Substitutions in a nanobody designed against a FimD/PapC C-terminal domain

The target was a FimD/PapC C-terminal domain-containing protein from Morganellaceae.

Target sequence: MKKGYKLLITLKTPDNKEIPLGAKATMGGDTEYLVSNFNTLYFIADKEKGDIRVTWKQDGNMQQCIIRYDITGTLPTNGIYITKLNCQREI

Starting nanobody, numbered sequentially along the chain: QVQLQESGGGLVQPGGSLRLSCAASGSISHIVDNGWYRQAPGKQRELVAAINILDIIKYADSVKGRFTISRDNAKNTVYLQMNSLKPEDTAVYYCTAVELFKNLAYWGQGTQVTVSS

Structure prediction before any mutation:
């Protein structure tokens, strides 16, 4: 198992809708993480900044948004970087 | 591997109370989110309450002030205390657990709650 930066991200979508439990988050590798209840994402990243793509199915249609995170110079709480980020459509 | 079992459902009069329990069996870590969902006939499943790994709790507006989620990590059990029950609370209630760093979500089989005269 690869160790990295443990992120706890509360996601905010542009339409203020909740992302369904089980939505998938990735940075393009073969590891995907789940979005949990109330738009909560736990993600292990190998860099202090980057783009995370979140995808899910809603009413039969695939949806996606992108989180841009940067924890450079911040300190974790009990080993976890806690932040709130917008998940932007298509940039 | 991990199984969730709900209990505590049943028939209750309006204004009454029920306490739902969700016991986890198998090896489950303490790095989990827990939640309760419900589904009434003909409606979509909706999130009722959740507690995350930091013990932050959120409720749906429709149950706020009447329902309380809690958990006992020593017993691997999550509870939903439901007070001041209304007929519109009638649904099958499901518990969930999400093992966040393992990318695994579990669902229980559901327990029926019926609020009727």
């Amino acid at each position: 198992m690869k160790k990295g930066y443990k992120l706890l991200i509360t996601l905010k979508t542009p339409d203020n809708k909740e992302i369904p439990l089980g939505a998938k988050a990735t940075m393009g590798g073969d590891t995907e993480y789940l979005v949990s209840n109330f738009n909560t994402l736990y993600f292990i990243a190998d860099k202090e900044k980057g783009d995370i793509r979140v995808t899910w199915k809603q009413d039969g249609n695939m949806q996606q948004c992108i989180i841009r995170y940067d924890i450079t110079g911040t300190l974790p709480t009990n080993g976890i970087y806690i932040t709130k980020l917008n998940c932007q459509r298509e940039i | 591997q991990v199984q969730l079992q709900e209990s505590g459902g049943g028939l209750v009069q309006p204004g009454g109370s029920l306490r739902l329990s969700c016991a986890a069996s198998g090896s489950i870590s303490h790095i989990v989110d827990n939640g309760w969902y419900r589904q009434a006939p003909g409606k979509q499943r909706e999130l009722v309450a959740a507690i995350n790994i930091l013990d932050i709790i959120k409720y749906a507006d429709s149950v706020k002030g009447r329902f309380t989620i809690s958990r006992d990590n020593a017993k691997n059990t999550v509870y939903l205390q439901m007070n001041s029950l209304k007929p519109e609370d009638t649904a099958v209630y499901y518990c969930t657990a999400v093992e966040l760093f393992k990318n695994l979500a579990y669902w229980g089989q559901g327990t029926q709650v019926t609020v009727s005269s």

All structures and binding effects below are computed predictions, not experimental measurements.

Mutant 1 was L54->V + E99->D + N103->R. In CDR2, L54 had rested on target L8 and I82. In CDR3, E99 had no stable contact, while N103 touched target Y33 and hydrogen-bonded to the E32 and L34 backbone. After these substitutions, the binder was predicted to bind tighter, and all were kept. R103 retained the E32 bond and lay along target E32, Y33 and L34, V54 only grazed the target, and D99 stayed free. Binder D33 gained a hydrogen bond to target N37. Arginine's long, cationic side chain may suit the surface near acidic E32, although its effect was not isolated.

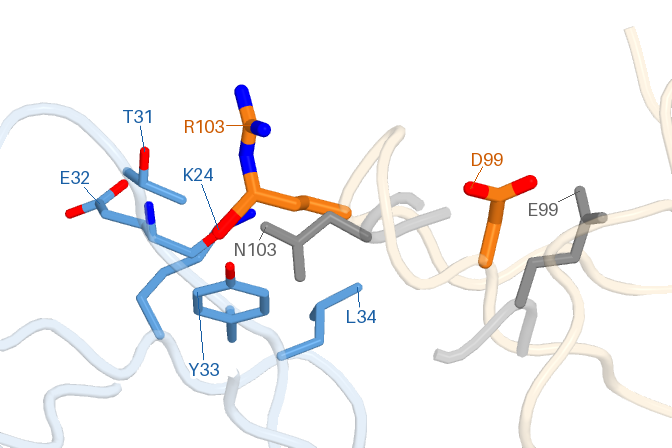
N103->R and E99->D near target E32, Y33 and L34, with old side chains gray, new ones orange and target residues blue. Here and below, any dashes link polar atoms that lie close in one sampled model; some don't hold up in repeat predictions, and the text doesn't count them.

Mutant 2 was D33->H + R103->K. D33, in CDR1, had lain against target S36 and N37, hydrogen-bonding to N37, and R103 had covered target E32 to L34. The pair appeared highly unfavorable to predicted binding, and no reliable complex was modelled. Histidine may crowd the small polar site, and lysine keeps arginine's charge but lacks its flat guanidinium group.

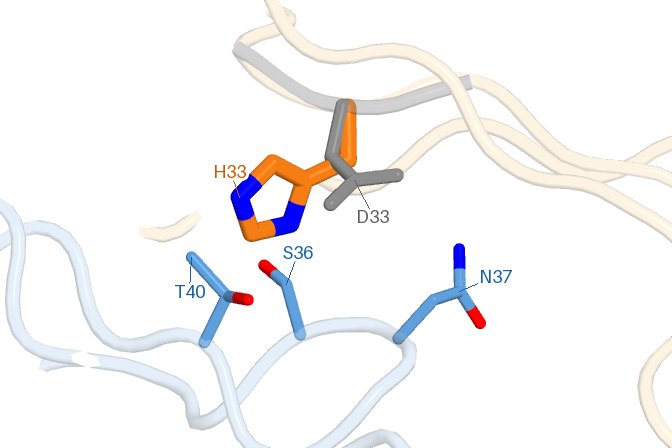
D33->H, overlaid on the earlier pose, near target S36 and N37.

Mutant 3 was Y59->D + L100->M + A105->I. Y59 (CDR2) had grazed target F38, while in CDR3, L100 had touched target Y33 and Y42, and A105 target L21. The mutant was predicted to bind about as strongly as the best design so far and was not kept. M100 additionally reached target I44, and I105 target L34, but the extra hydrophobic contact brought no evident net benefit.

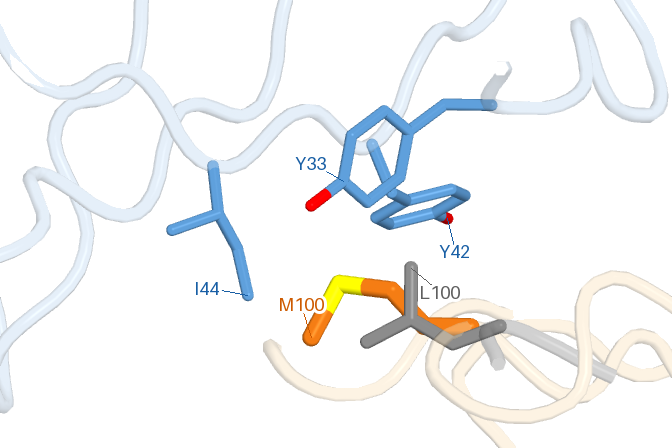
L100->M beside target Y33, Y42 and I44.

Mutant 4, Y59->M + L100->T + R103->W, changed the residues next to target F38, Y33 and Y42, and E32 to L34, respectively. When these were introduced, predicted binding weakened. T100 added a hydrogen bond to the target L34 backbone, but W103 lost the E32 bond and only skimmed the surface. Binder D33 also shifted its bond to the target N37 backbone. Losing arginine's contacts plausibly outweighed the gains.

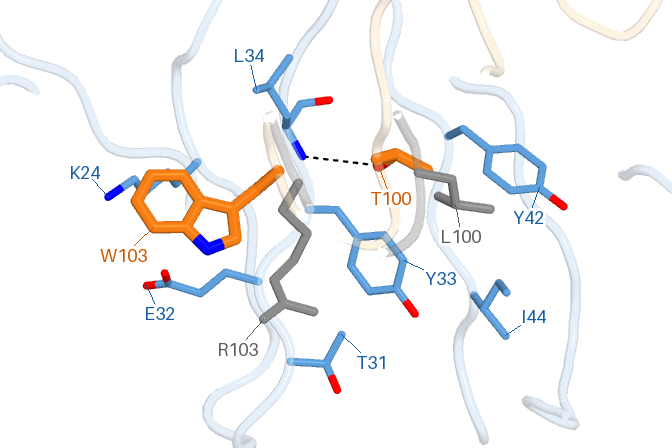
R103->W and L100->T near target E32, Y33, L34 and Y42.

Mutant 5 was N34->D + V54->A. N34 (CDR1) had only brushed target N37, and V54 target L8 and I80. The predicted outcome was essentially unchanged affinity, and neither was kept. D34 remained marginal, A54 touched target I82, and binder A105 lost target L21. Both substituted positions seemed to tolerate modest changes.

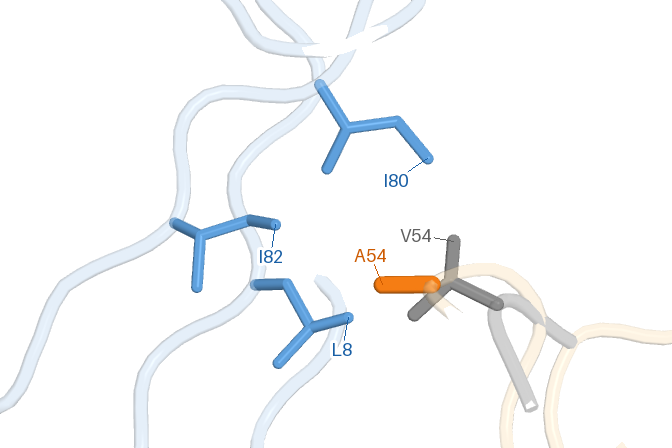
V54->A near target L8, I80 and I82.

Mutant 6 was D33->V + T96->V. D33 had bonded to target N37, and T96 (CDR3) had rested on target L21. Afterwards, the binder was expected to bind far more loosely, with no dependable pose. Valine resembles threonine in shape but cannot replace aspartate's hydrogen bond, making position 33 the likelier cause.

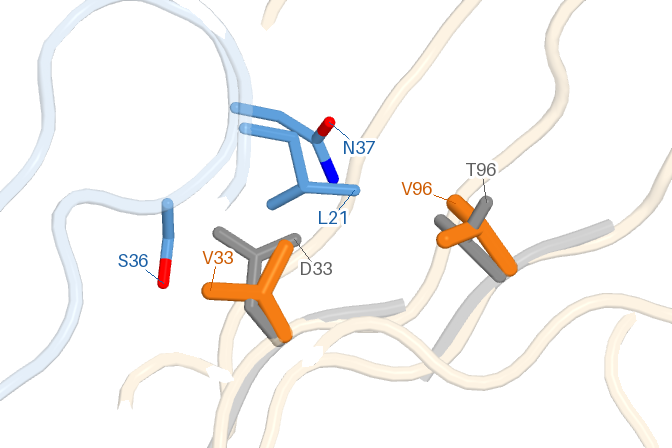
D33->V and T96->V, overlaid on the earlier pose, near target L21, S36 and N37.

Mutant 7 was G35->H + A50->E + R103->I. G35 (CDR1) had bordered target N37, A50 (CDR2) had sat against target N37 and F38, and R103 had bonded to target E32. The combination seemed strongly unfavorable to modelled binding and gave no credible complex. Larger residues at 35 and 50 may have crowded target N37, while isoleucine offered no side-chain hydrogen bond.

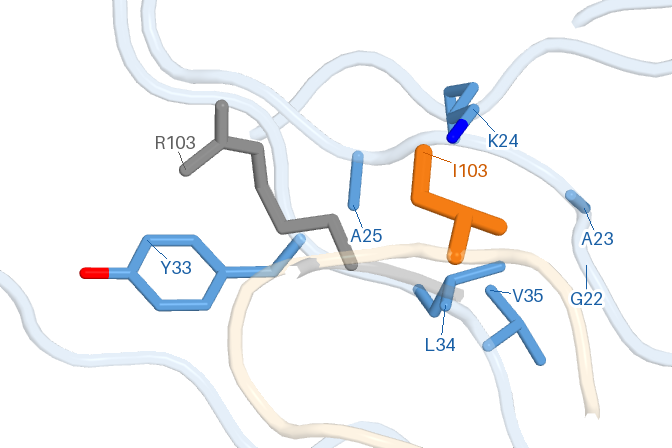
R103->I, overlaid on the earlier pose, near target K24, Y33 and L34.

Mutant 8 was D33->S + N52->D + L100->P. D33 had contacted target S36 and N37, N52 (CDR2) had grazed target L8, and L100 had touched target Y33 and Y42. This mutant was computed to bind much less strongly than the best design so far, and its placement was uncertain. Serine may be too short to stand in for aspartate, and proline could have distorted CDR3.

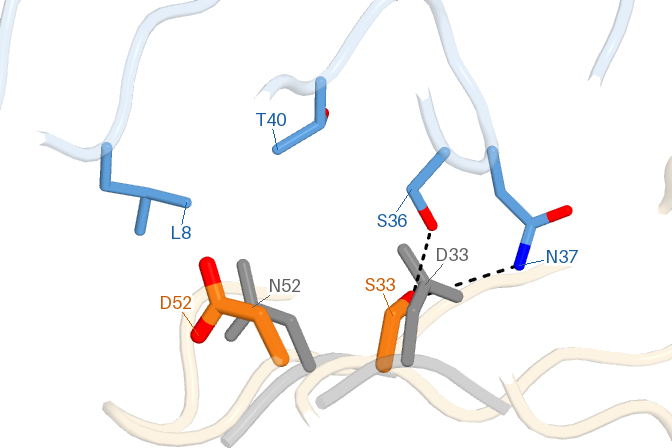
D33->S and N52->D near target L8, S36 and N37.

Mutant 9, D33->N + R103->T, replaced the residues bonded to target N37 and E32. With these introduced, predicted binding weakened sharply and no pose was trustworthy. Asparagine preserves aspartate's size, so the carboxylate itself may matter, but shortening residue 103 could also explain the loss.

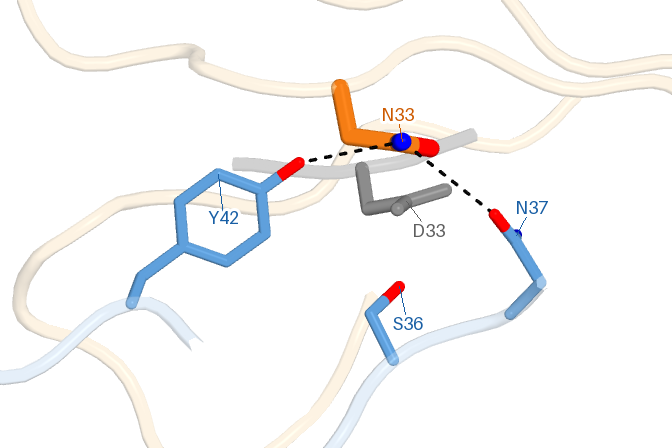
D33->N near target S36, N37 and Y42.

Mutant 10 was D33->H + A50->G. Both original residues had touched target N37, with A50 also meeting F38. The prediction was a large loss of affinity, without a reliable complex. R103 was intact here, which pointed to the region around target N37, where both the carboxylate and alanine's methyl group had been removed.

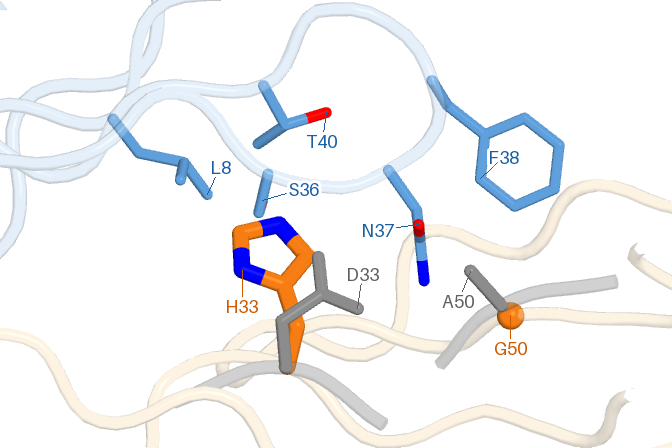
D33->H and A50->G near target S36, N37 and F38.

Mutant 11 was D33->Y + F101->L. D33 had bonded to target N37, and F101 (CDR3) had rested on target I44. After the change, the binder was predicted to bind much more loosely and had no well-defined pose. Leucine preserved hydrophobic character, so exchanging a compact acid for a bulky ring was the more probable cause.

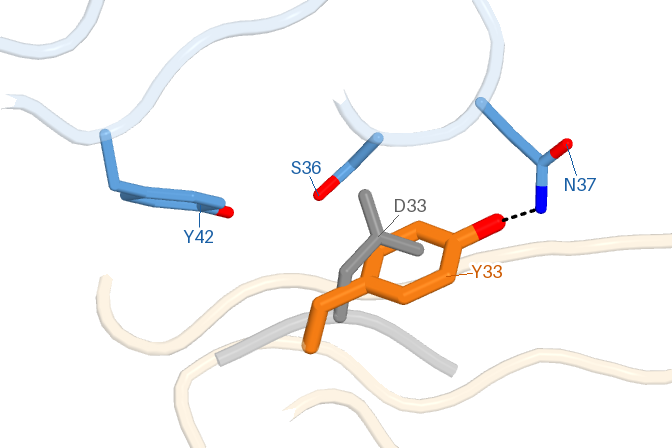
D33->Y near target S36, N37 and Y42.

Mutant 12 was N34->D + N52->R + K58->Y. N34 and N52 had lightly touched target N37 and L8, respectively, and K58 (CDR2) had lain on target F38. The set appeared very unfavorable to predicted binding, leaving no convincing complex. N34->D had been tolerated in mutant 5, which suggested that the bulkier R52 or Y58 fitted poorly.

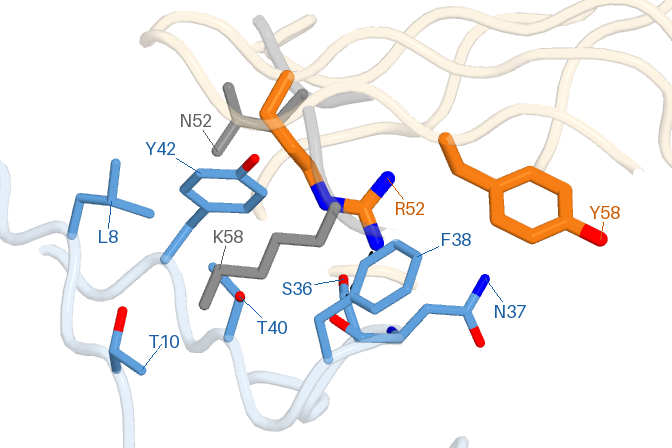
N52->R and K58->Y near target L8, T10 and F38.

Mutant 13 was D33->Y + I53->F. D33 had adjoined target S36 and N37, and I53 (CDR2) had touched target Y42. Modelled binding was far weaker than for the best design so far, with no secure placement. Y33 in the binder had also accompanied the loss in mutant 11, so little could be inferred about phenylalanine.

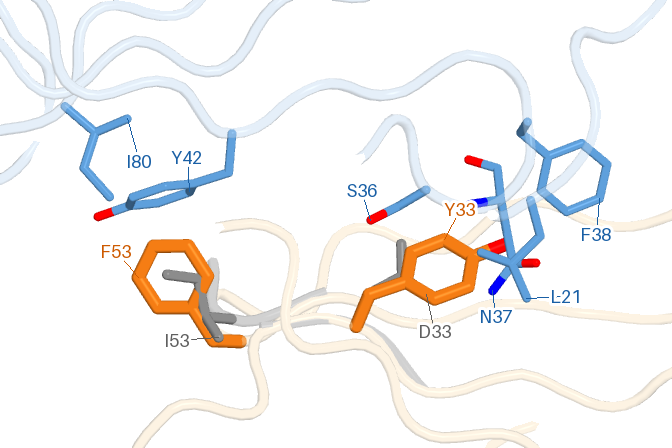
D33->Y and I53->F, overlaid on the earlier pose, near target S36, N37 and Y42.

Mutant 14 was A50->V + R103->K. A50 had fitted against target N37 and F38, and R103 along target E32 to L34. On their introduction, predicted binding fell steeply and no reliable pose emerged, although binder D33 was retained. Valine may overfill the space at 50, or positive charge alone may be insufficient at 103.

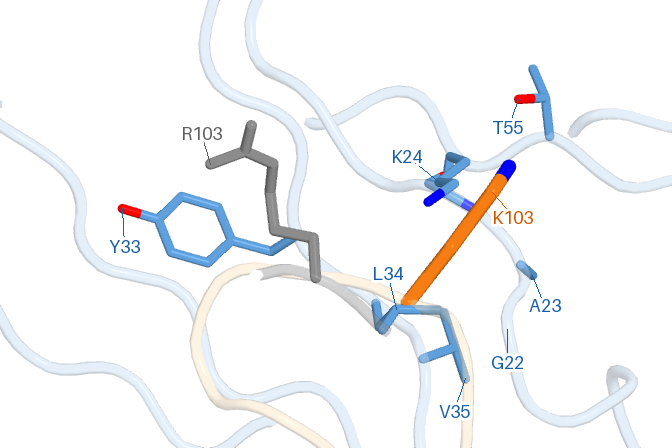
R103->K, overlaid on the earlier pose, near target K24, Y33 and L34.

Mutant 15 was L100->Q + A105->V. L100 had rested on target Y33 and Y42, and A105 on target L21. The predicted outcome was a gain of affinity, and both were carried forward. Q100 touched target Y33 and L34 and hydrogen-bonded to the L34 and Y42 backbone. V105 stayed on target L21, while binder F101 left target I44. Glutamine's amide, both donor and acceptor, may suit this exposed backbone, although valine could share the credit.

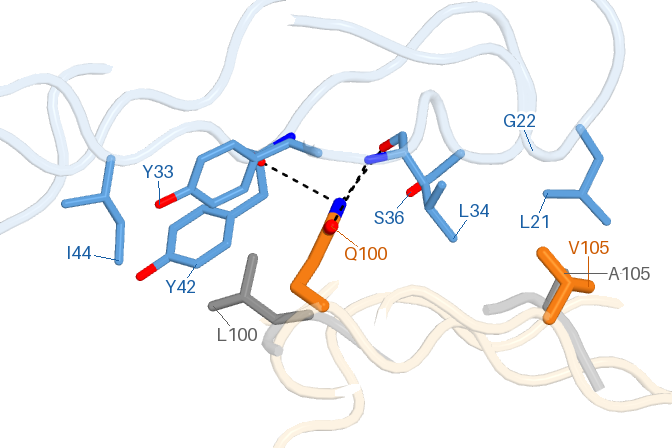
L100->Q and A105->V near target L21, Y33, L34 and Y42.

Mutant 16 was I56->T + I57->G, both in CDR2. I56 had skimmed target L8 and I82, and I57 had no lasting contact. After these substitutions, the binder was expected to bind tighter, and both were kept. Neither new residue steadily touched the target, but binder I53 gained contact with target L8. The benefit was probably indirect, perhaps through an adjustment of the loop.

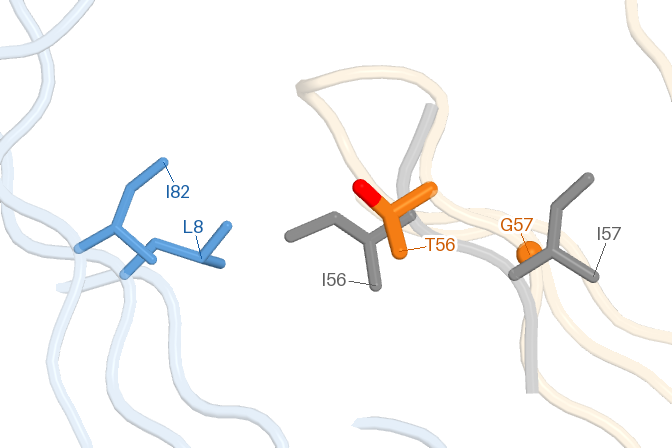
I56->T and I57->G near target L8 and I82.

Mutant 17 was D33->Q + N34->R + G35->N. D33 had by now hydrogen-bonded to both target S36 and N37, while N34 and G35 bordered target N37. This CDR1 combination seemed severely unfavorable to predicted binding and yielded no dependable complex. Enlarging all three residues may have disrupted the close polar fit.

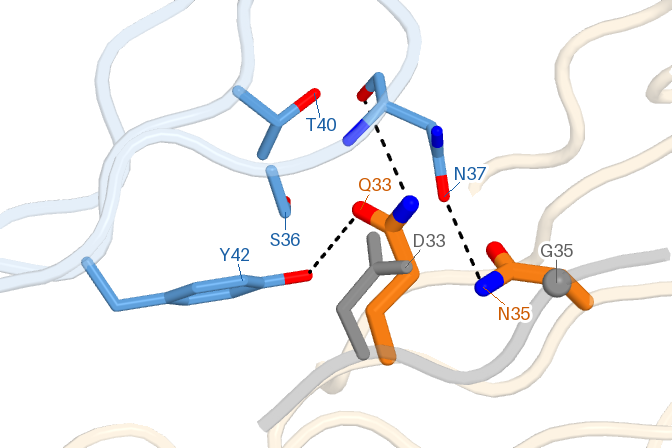
D33->Q and G35->N near target S36, N37 and T40.

Mutant 18 was D33->L + G35->S + Y59->F. D33 had bonded to target S36 and N37, whereas G35 and Y59 had just reached target N37 and F38, respectively. The mutant was predicted to bind far less strongly than the best design so far, and its pose was unresolved. Leucine's inability to make aspartate's bonds was a likely reason, though serine may have contributed.

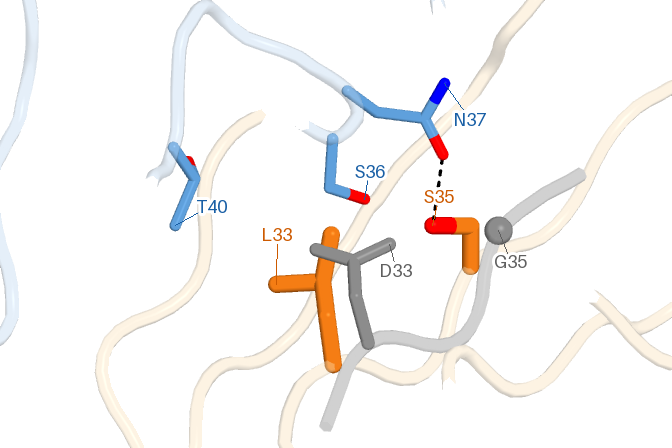
D33->L and G35->S near target S36, N37 and T40.

Mutant 19 was K58->H + F101->R + L104->K. K58 had lain on target F38 and hydrogen-bonded to target T10. In CDR3, F101 no longer had a stable contact, and L104 grazed target L34. When these were introduced, predicted binding improved, and all were kept. H58 stayed on target F38 without the T10 bond, R101 remained free, and K104 remained marginal. The contacts did not explain the gain.

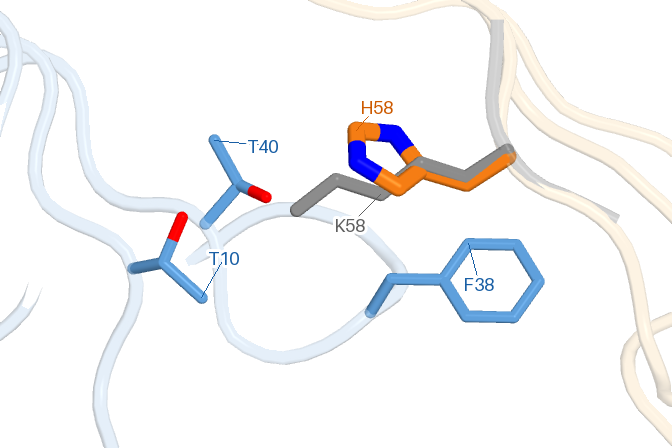
K58->H near target T10, F38 and T40.

Mutant 19 was the best design overall, with a confidently modelled interface and far better predicted binding than the start. It combined the substitutions of mutants 1, 15, 16 and 19.

Final sequence: QVQLQESGGGLVQPGGSLRLSCAASGSISHIVDNGWYRQAPGKQRELVAAINIVDTGHYADSVKGRFTISRDNAKNTVYLQMNSLKPEDTAVYYCTAVDQRKRKVYWGQGTQVTVSS

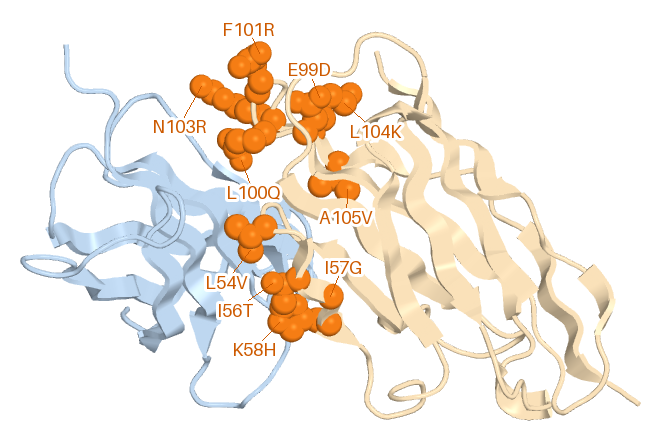
The whole final complex, with the target pale blue, the binder pale orange and side chains differing from the start as orange spheres.

Overall, the predictions favored a compact polar fit around target N37, surrounded by hydrophobic contacts. Binder D33 and framework Y37 hydrogen-bonded to target N37, while L47, A50 and H58 met target F38. Binder Y37, T96, V105 and W107 covered target L21, with V32 and I53 on target Y42, I53 and V54 on target L8, and V98 on target L34. At binder position 100, the favored design had a glutamine bonding to the target backbone, finally at E32 and L34. Arginine was favored at 103, although it was not among the final model's interface contacts.

The predictions argued against replacing binder D33 or R103, enlarging G35, or changing A50 or N52. Every such mutant fared worse, but each carried other substitutions, so individual effects remained inferences. Extra hydrophobic bulk offered no evident advantage, whereas smaller or more polar residues at peripheral positions 56, 57, 101 and 104 accompanied predicted gains.